# Tuning an antibody interface on a bacterial glutaredoxin

The target is a glutaredoxin, a small thiol redox protein, from a Gammaproteobacteria bacterium.

Target sequence: MQTKFKVVVYGTKWCIYCIAARRLLKNKKIKYENIIVSNANKRKELELLSGGKTVPQIFINSKPIGGFDQLLSLEENGFLESMLEKS

Starting antibody Fv: VH: EVQLVESGGGLVQPGGSLRLSCAASGFPLKIRSIHWVRQAPGKGLEWVAYINPYYGFTSYADSVKGRFTISADTSKNTAYLQMNSLRAEDTAVYYCARLSFSPDKKESGSYWGQGTLVTVSS VL: DIQMTQSPSSLSASVGDRVTITCRASQSIGNFVAWYQQKPGKAPKLLIYSASKLVSGVPSRFSGSRSGTDFTLTISSLQPEDFATYYCQQYFSTRLTFGQGTKVEIK

The predicted pose of the binder on its target:
Amino acid sequence: MQTKFKVVVYGTKWCIYCIAARRLLKNKKIKYENIIVSNANKRKELELLSGGKTVPQIFINSKPIGGFDQLLSLEENGFLESMLEKS
Amino acid sequence: EVQLVESGGGLVQPGGSLRLSCAASGFPLKIRSIHWVRQAPGKGLEWVAYINPYYGFTSYADSVKGRFTISADTSKNTAYLQMNSLRAEDTAVYYCARLSFSPDKKESGSYWGQGTLVTVSS
Amino acid sequence: DIQMTQSPSSLSASVGDRVTITCRASQSIGNFVAWYQQKPGKAPKLLIYSASKLVSGVPSRFSGSRSGTDFTLTISSLQPEDFATYYCQQYFSTRLTFGQGTKVEIK
């Protein structure tokens, strides 16, 4: 999970929660890497790395935070910006 | 002053429908999320549904998914819970709540209505 | 979904007792835990957020702590007005979950 971006979103192009996650990050002007999970082997790899079975899966500072439900909770509770400032 | 007022509870037969309202005042609903949380008589709190009107995002507890629909009319500053195919186990006091917990030690945004009772009985 | 396993389900205590209530999360959730007090016929009242942060106006005899996925609410010296039901709640996700509740009764 090495990347030049503090935020990485794994998902698909058209999943509604993937679209919502990308919209949230764009609205907050947060740079992120978007990675499309294209096959079943890549989805299994993501499940092992993230601990989650669904898309999107979001990583901040190389740590899995979960899906859109978790990202939205971070934003609504004012933690998203402080997490990005760690490091 | 932030205030949430639920209405629309009542007695309904199994299989029936009911719509609950949550009138919000003191803040614009369009920039805040609303939860519905219920409590059966003598039981604990159970989360039911969530809406974020800004992102158009909703989610539901598995126990109500497919039967309940949360919505918001931001022009009326009101959230709704449409409850269909009601069952006896849906009998509860239903609260709407605005829940936001700040990391900077400001007063919490934990605001609850008074609750509205829904009784599902033959 | 994230399970919050709260214990005990009830306890009996006297005024002045130290009371400890525990919740365990089914996964790592950081400090995203709130504690509520609820009295009969009333909506829940927030006591603690962020696992350990006391809400303004809540008496200092209430405190919260975290050890890994274990969270604790402590009342250092129980008062007559503290006989109520207490709930933990995670907000790591917008899909909230509550503990089963702990009823604190007069011994």

The site is mostly helical, spanning Tyr17 to Asn27 and Phe68 to Glu81, and mixes hydrophobic, polar and charged side chains. Target residues have no prefix, while H: and L: mark the antibody's heavy and light chains, each numbered sequentially.

All structures and outcomes here come from computer prediction, with nothing measured in an assay. Each step is compared with the current lead, initially the starting Fv.

## Step 1

Q: L:Arg95, in CDR-L3, rests against Asp69. What does L:Arg95Ser do?

A: The variant is predicted to bind more weakly and is dropped. Serine makes no lasting contact, and L:Thr94 loses its packing on Ser73. Arginine's reach and positive charge probably suit this acidic spot.

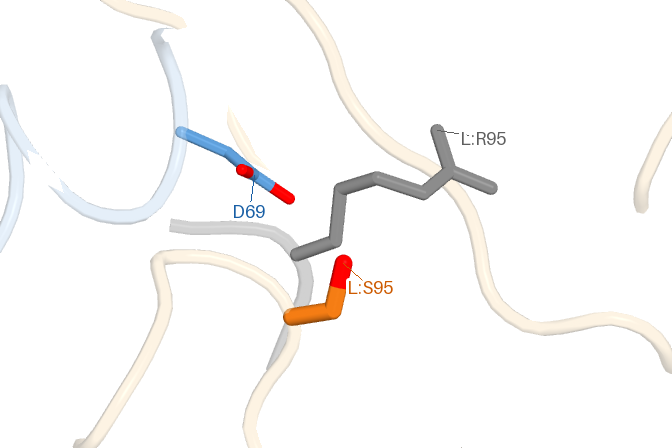
L:Arg95Ser beside Asp69, with the old side chain gray, the new one orange and target residues blue. Only one of the repeated predictions is pictured each time, with dashes for its possible hydrogen bonds; some don't hold up in repeat predictions, and the text doesn't count them.

## Step 2

Q: H:Phe57, in CDR-H2, packs against Tyr17, Phe68, Asp69 and Leu72. L:Ser93, in CDR-L3, only grazes Asp69, Gln70 and Ser73. How do H:Phe57Tyr and L:Ser93Tyr fare together?

A: Predicted binding is about unchanged, so the current lead stays. H:Tyr57 keeps the packing and hydrogen-bonds to Asp69, while L:Tyr93 lies against Asp69 and Gln70. Extra contacts need not bring a net gain.

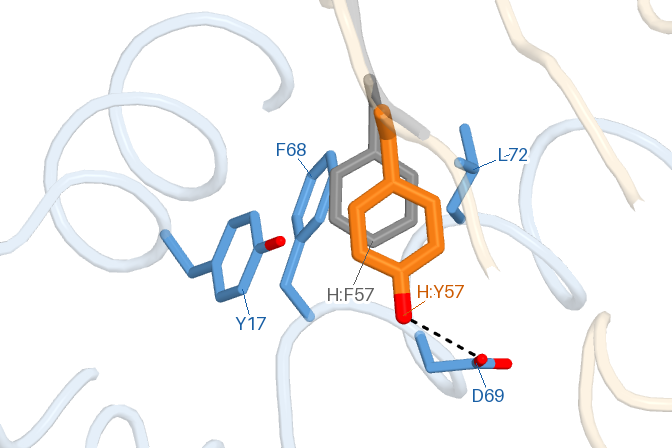
H:Phe57Tyr with Tyr17, Phe68, Asp69 and Leu72.

## Step 3

Q: H:Tyr55, in CDR-H2, covers Arg23, Leu24 and Leu72. H:Phe101, in CDR-H3, meets Asn77 through packing and a backbone hydrogen bond. What follows from H:Tyr55Asp with H:Phe101Val?

A: The pair underperforms badly in silico and is discarded. No reliable pose emerges. Placing a charge against leucines is a plausible cause, though the substitutions cannot be separated.

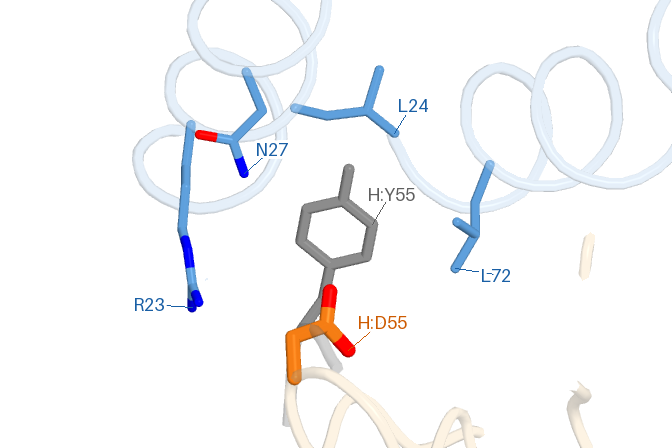
H:Tyr55Asp, laid onto the earlier design's pose, with Arg23, Leu24, Asn27 and Leu72.

## Step 4

Q: What does H:Phe57Tyr do alone, where phenylalanine contacts Tyr17, Phe68, Asp69 and Leu72?

A: The design is level by the score and is not kept. Tyrosine touches the same residues, this time without a hydrogen bond, and H:Pro103 loses contact with Phe79. Either ring seems to serve.

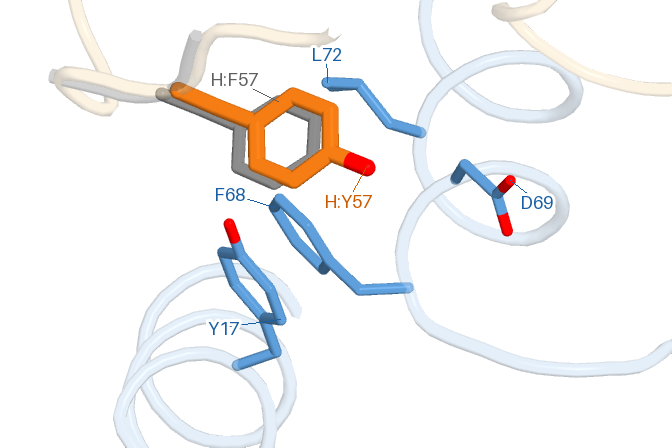
H:Phe57Tyr among Tyr17, Phe68, Asp69 and Leu72.

## Step 5

Q: H:Phe57 lies on the patch around Phe68, and H:Phe101 on Asn77. What happens when H:Phe57Leu and H:Phe101Ile make both aliphatic?

A: The combination is expected to reduce affinity and is set aside. H:Leu57 reaches only Phe68, and H:Ile101 keeps the backbone bond to Asn77 but loses the packing. Reduced coverage by the smaller side chains may be responsible.

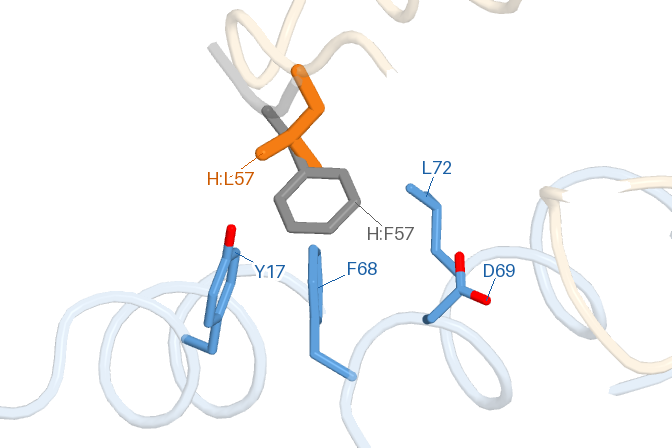
H:Phe57Leu with Tyr17, Phe68, Asp69 and Leu72.

## Step 6

Q: In CDR-H3, H:Ser102 brushes Asn77 and H:Pro103 sits on Phe79. What is the effect of H:Ser102Asp plus H:Pro103Ser?

A: Little changes in silico, and neither is retained. H:Asp102 packs against Asn77 and Gly78, while H:Ser103 gives up Phe79 and only skims Asn77. The gain and loss may cancel, or both may matter little.

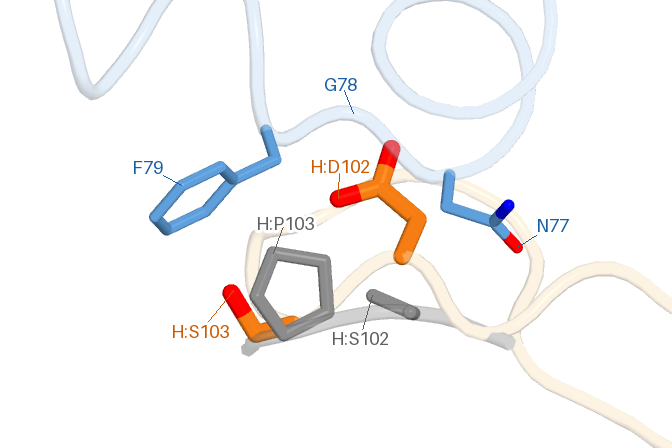
H:Ser102Asp and H:Pro103Ser near Asn77, Gly78 and Phe79.

## Step 7

Q: In CDR-H2, H:Tyr50 packs on Leu72 and Glu76 and hydrogen-bonds to the latter, while H:Phe57 covers the Phe68 patch. How does H:Tyr50Ile with H:Phe57Tyr compare?

A: This design is predicted to bind more tightly and becomes the current lead. H:Ile50 has no stable target contact, and H:Tyr57 preserves its packing. New backbone hydrogen bonds run from H:Ser33 to Glu76 and from H:Thr58 to Tyr17, and H:Tyr54 packs on Arg23.

Since H:Phe57Tyr alone was neutral, the gain points to H:Tyr50Ile, alone or in combination. Removing bulk may let neighbours settle closer.

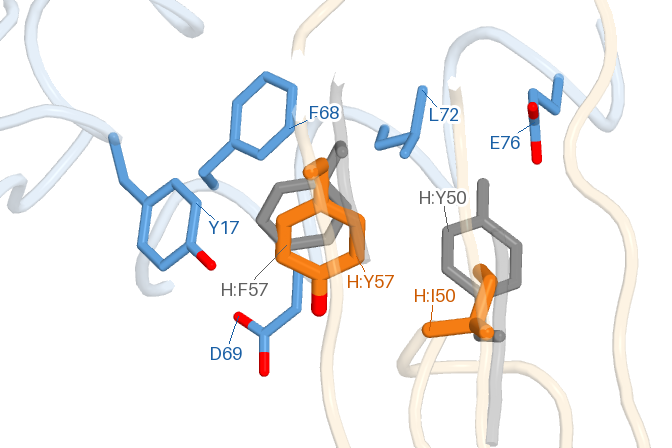
H:Phe57Tyr and H:Tyr50Ile with Tyr17, Phe68, Asp69, Leu72 and Glu76.

## Step 8

Q: H:Asn52, in CDR-H2, touches Leu72 and hydrogen-bonds to Glu76. H:Tyr57 occupies the Phe68 patch. What comes of H:Asn52Glu with H:Tyr57Trp?

A: The pair is predicted to impair binding severely and is rejected. H:Glu52 replaces the hydrogen bond with a negative charge beside Glu76. H:Trp57 keeps its partners, but H:Thr58 loses its bond to Tyr17. Repulsion is the likelier culprit, although tryptophan's bulk could contribute.

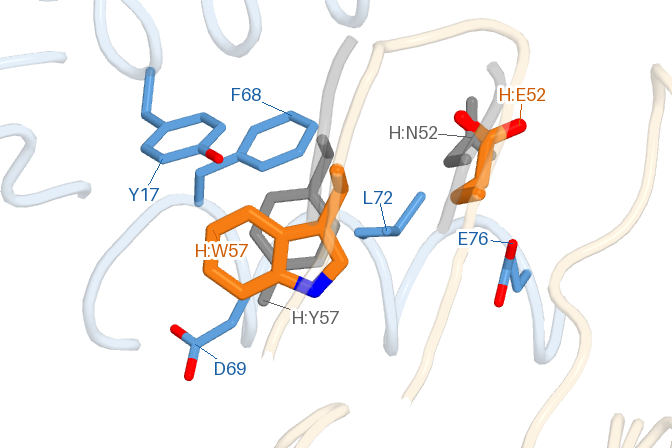
H:Tyr57Trp and H:Asn52Glu with Tyr17, Phe68, Asp69, Leu72 and Glu76.

## Step 9

Q: In CDR-L3, L:Tyr91 packs on Asn77 and makes a backbone hydrogen bond to Ser73. L:Thr94 contacts Asp69, Leu72 and Ser73. What do L:Tyr91Lys and L:Thr94Phe do?

A: Expected affinity stays about the same, as does the current lead. L:Lys91 loses Asn77 but retains the backbone bond, which needs no particular side chain. L:Phe94 trades Asp69 for Glu76, so the packing is largely redistributed.

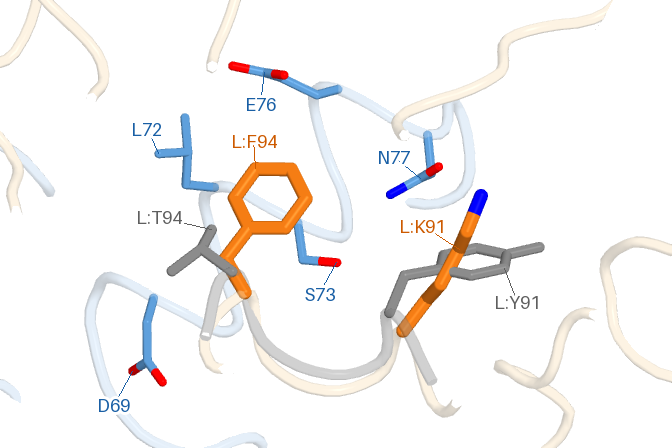
L:Thr94Phe and L:Tyr91Lys with Asp69, Leu72, Ser73, Glu76 and Asn77.

## Step 10

Q: H:Ser33, in CDR-H1, hydrogen-bonds to Glu76 through side chain and backbone. What does H:Ser33Glu do?

A: It is inferior by the score and is not adopted. The new carboxylate presses against Glu76, and both H:Ser33's bonds and that of H:Asn52 disappear. A new salt bridge from H:Arg98 to Glu76 apparently cannot offset those losses and the repulsion.

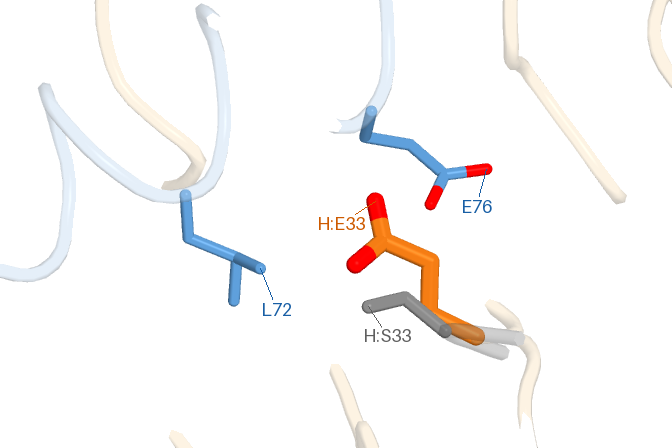
H:Ser33Glu beside Leu72 and Glu76.

## Step 11

Q: H:Tyr55 now contacts Arg23, Leu24, Phe68 and Leu72, next to H:Tyr57 on Tyr17, Phe68, Asp69 and Leu72. How do H:Tyr55Val and H:Tyr57Leu perform?

A: The variant is predicted to bind far more weakly and is abandoned. Its pose is too uncertain to yield contacts. Both replacements are hydrophobic, which suggests that this surface also needs the size or shape of rings.

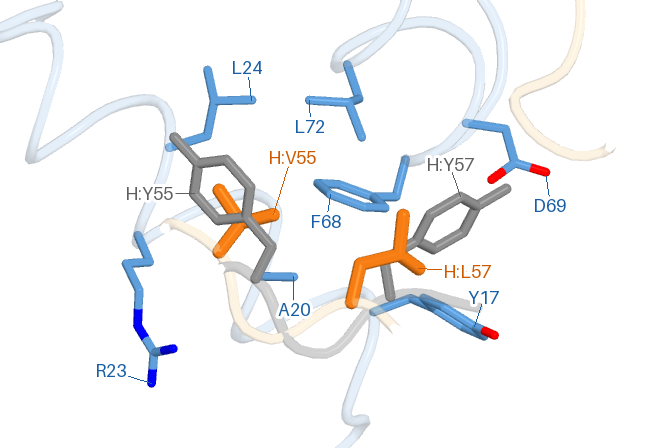
H:Tyr55Val and H:Tyr57Leu with Tyr17, Arg23, Leu24, Phe68 and Leu72.

## Step 12

Q: In CDR-L3, L:Phe92 leans on Gln70, and L:Thr94 on Asp69, Leu72 and Ser73. What results from L:Phe92Tyr with L:Thr94His?

A: The design underperforms in silico, leaving the current lead in place. L:Tyr92 adds a hydrogen bond to the Ile65 backbone, and L:His94 adds one to Glu76 while leaving Asp69. The contacts do not clearly explain the decline, though burying polar groups can cost more than their bonds repay.

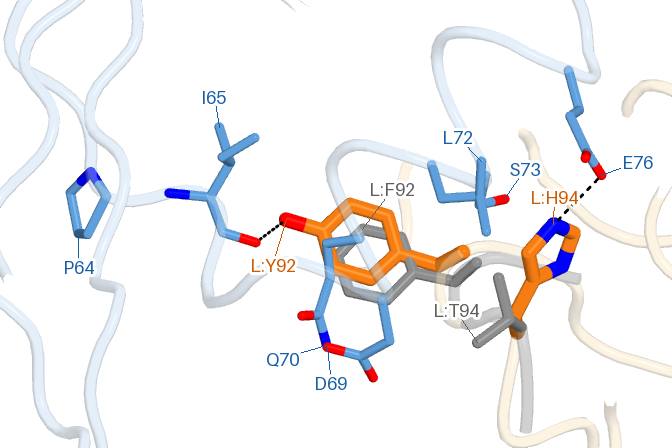
L:Thr94His and L:Phe92Tyr with Ile65, Asp69, Gln70, Leu72, Ser73 and Glu76.

## Step 13

Q: L:Gly30, in CDR-L1, has no persistent target contact, while L:Thr94 touches Asp69, Leu72 and Ser73. What about L:Gly30Ile with L:Thr94Val?

A: Together they are expected to enhance affinity, and both enter the current lead. L:Val94 keeps threonine's packing and restores a backbone-to-backbone hydrogen bond with Asp69 seen in the starting design. L:Arg95 regains Asp69, while L:Ile30 stays off the target. Valine's similar shape and nonpolar surface may suit Leu72, but neither substitution is tested alone.

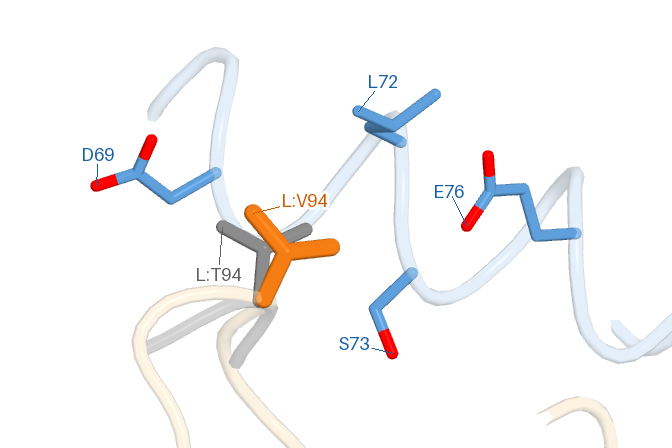
L:Thr94Val with Asp69, Leu72, Ser73 and Glu76.

## Step 14

Q: In CDR-H3, H:Ser100 hydrogen-bonds to the Glu76 backbone, and H:Phe101 uses its own backbone to bond to Asn77. What do H:Ser100Thr and H:Phe101Thr change?

A: Predicted binding hardly moves, so neither carries forward. H:Thr100 loses its bond and only grazes Glu76 and Asn77. H:Thr101 retains the backbone bond, suggesting that the ring is dispensable in this design.

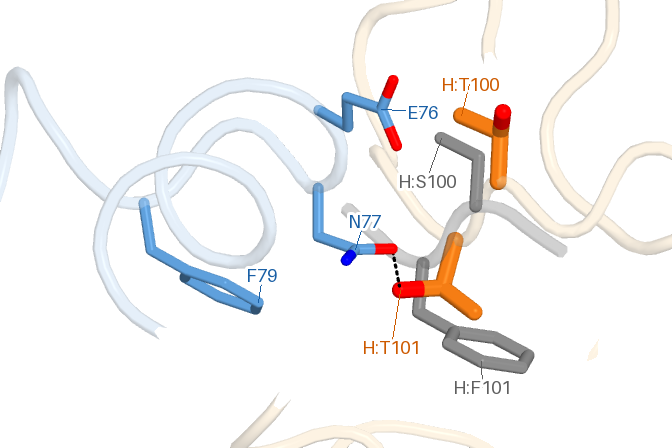
H:Ser100Thr and H:Phe101Thr near Glu76, Asn77 and Phe79.

## Step 15

Q: H:Tyr54, in CDR-H2, packs on and hydrogen-bonds to Arg23 and Asn27. H:Tyr55 covers Arg23, Leu24, Phe68 and Leu72. How does H:Tyr54Asp with H:Tyr55Arg fare?

A: It is far inferior by the score and is dropped. The pose shifts: H:Asp54 has no steady partner, H:Arg55 forms a salt bridge with Glu76, and H:Tyr57 leaves Tyr17 and Phe68. The charge pair seems a poor substitute for the aromatic packing.

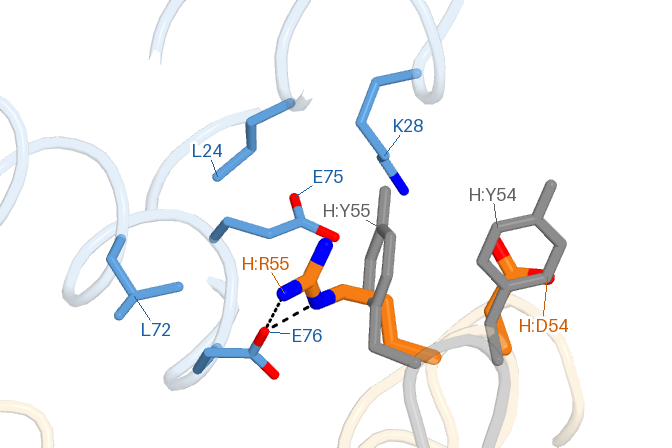
H:Tyr55Arg and H:Tyr54Asp, with the old binder laid onto the new pose, near Leu24, Lys28, Leu72, Glu75 and Glu76.

## Step 16

Q: L:Phe32, in CDR-L1, packs against Leu74 and Phe79. What does L:Phe32Ala do?

A: It is predicted to improve binding and joins the current lead. Alanine loses Leu74 but still touches Phe79, now joined by L:Ile30 and L:Tyr91. H:Lys105 gains a salt bridge with Glu75, although H:Ser33 loses its backbone bond to Glu76. The large ring may have held neighbouring residues away from the target.

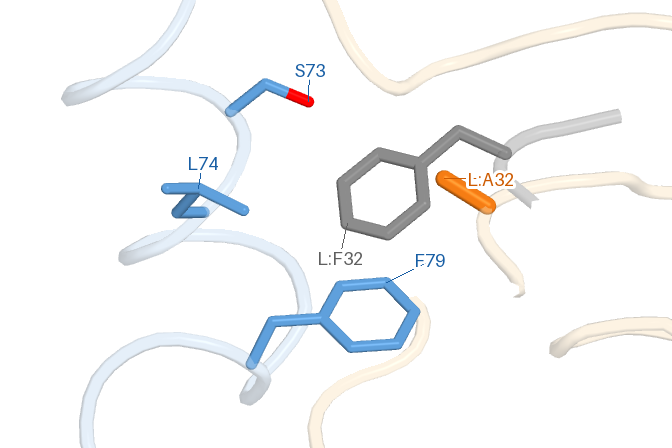
L:Phe32Ala with Ser73, Leu74 and Phe79.

## The resulting design

The best design carries H:Tyr50Ile, H:Phe57Tyr, L:Gly30Ile, L:Phe32Ala and L:Thr94Val. It far outperforms the starting Fv in silico, and its interface is modelled with confidence.

Final sequence: VH: EVQLVESGGGLVQPGGSLRLSCAASGFPLKIRSIHWVRQAPGKGLEWVAIINPYYGYTSYADSVKGRFTISADTSKNTAYLQMNSLRAEDTAVYYCARLSFSPDKKESGSYWGQGTLVTVSS VL: DIQMTQSPSSLSASVGDRVTITCRASQSIINAVAWYQQKPGKAPKLLIYSASKLVSGVPSRFSGSRSGTDFTLTISSLQPEDFATYYCQQYFSVRLTFGQGTKVEIK

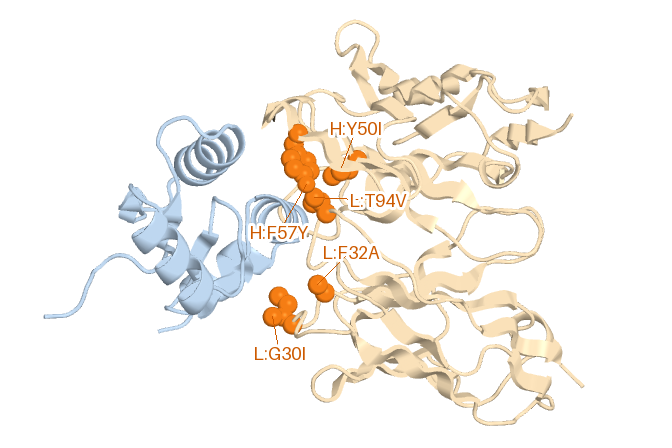
The whole final complex, with the target pale blue, the binder pale orange and side chains that differ from the start as orange spheres.

## What this target wants

The predictions favor aromatic cover from CDR-H2: H:Tyr54 at Arg23 and Asn27, H:Tyr55 over Ala20, Arg23, Leu24, Phe68 and Leu72, and phenylalanine or tyrosine at H:57 against Tyr17 and Phe68. Every variant replacing H:Tyr55 ranks much lower, though each includes another substitution.

Around Glu76, they favor small, neutral hydrogen-bonding groups, namely H:Ser33 and H:Asn52. In CDR-L3, compact L:Val94 fits against Asp69, Leu72 and Ser73, and arginine is preferred to serine at L:95. The backbone bonds from L:91 to Ser73 and H:101 to Asn77 survive side-chain changes.

Less bulk is favored at L:32, where alanine appears to let the light chain gather around Phe79, and probably at H:50. The predictions argue against acidic residues facing Glu76, against exchanging the rings at H:54, H:55 and H:57 for charged or aliphatic side chains, and against assuming that an added hydrogen bond or salt bridge makes a better design.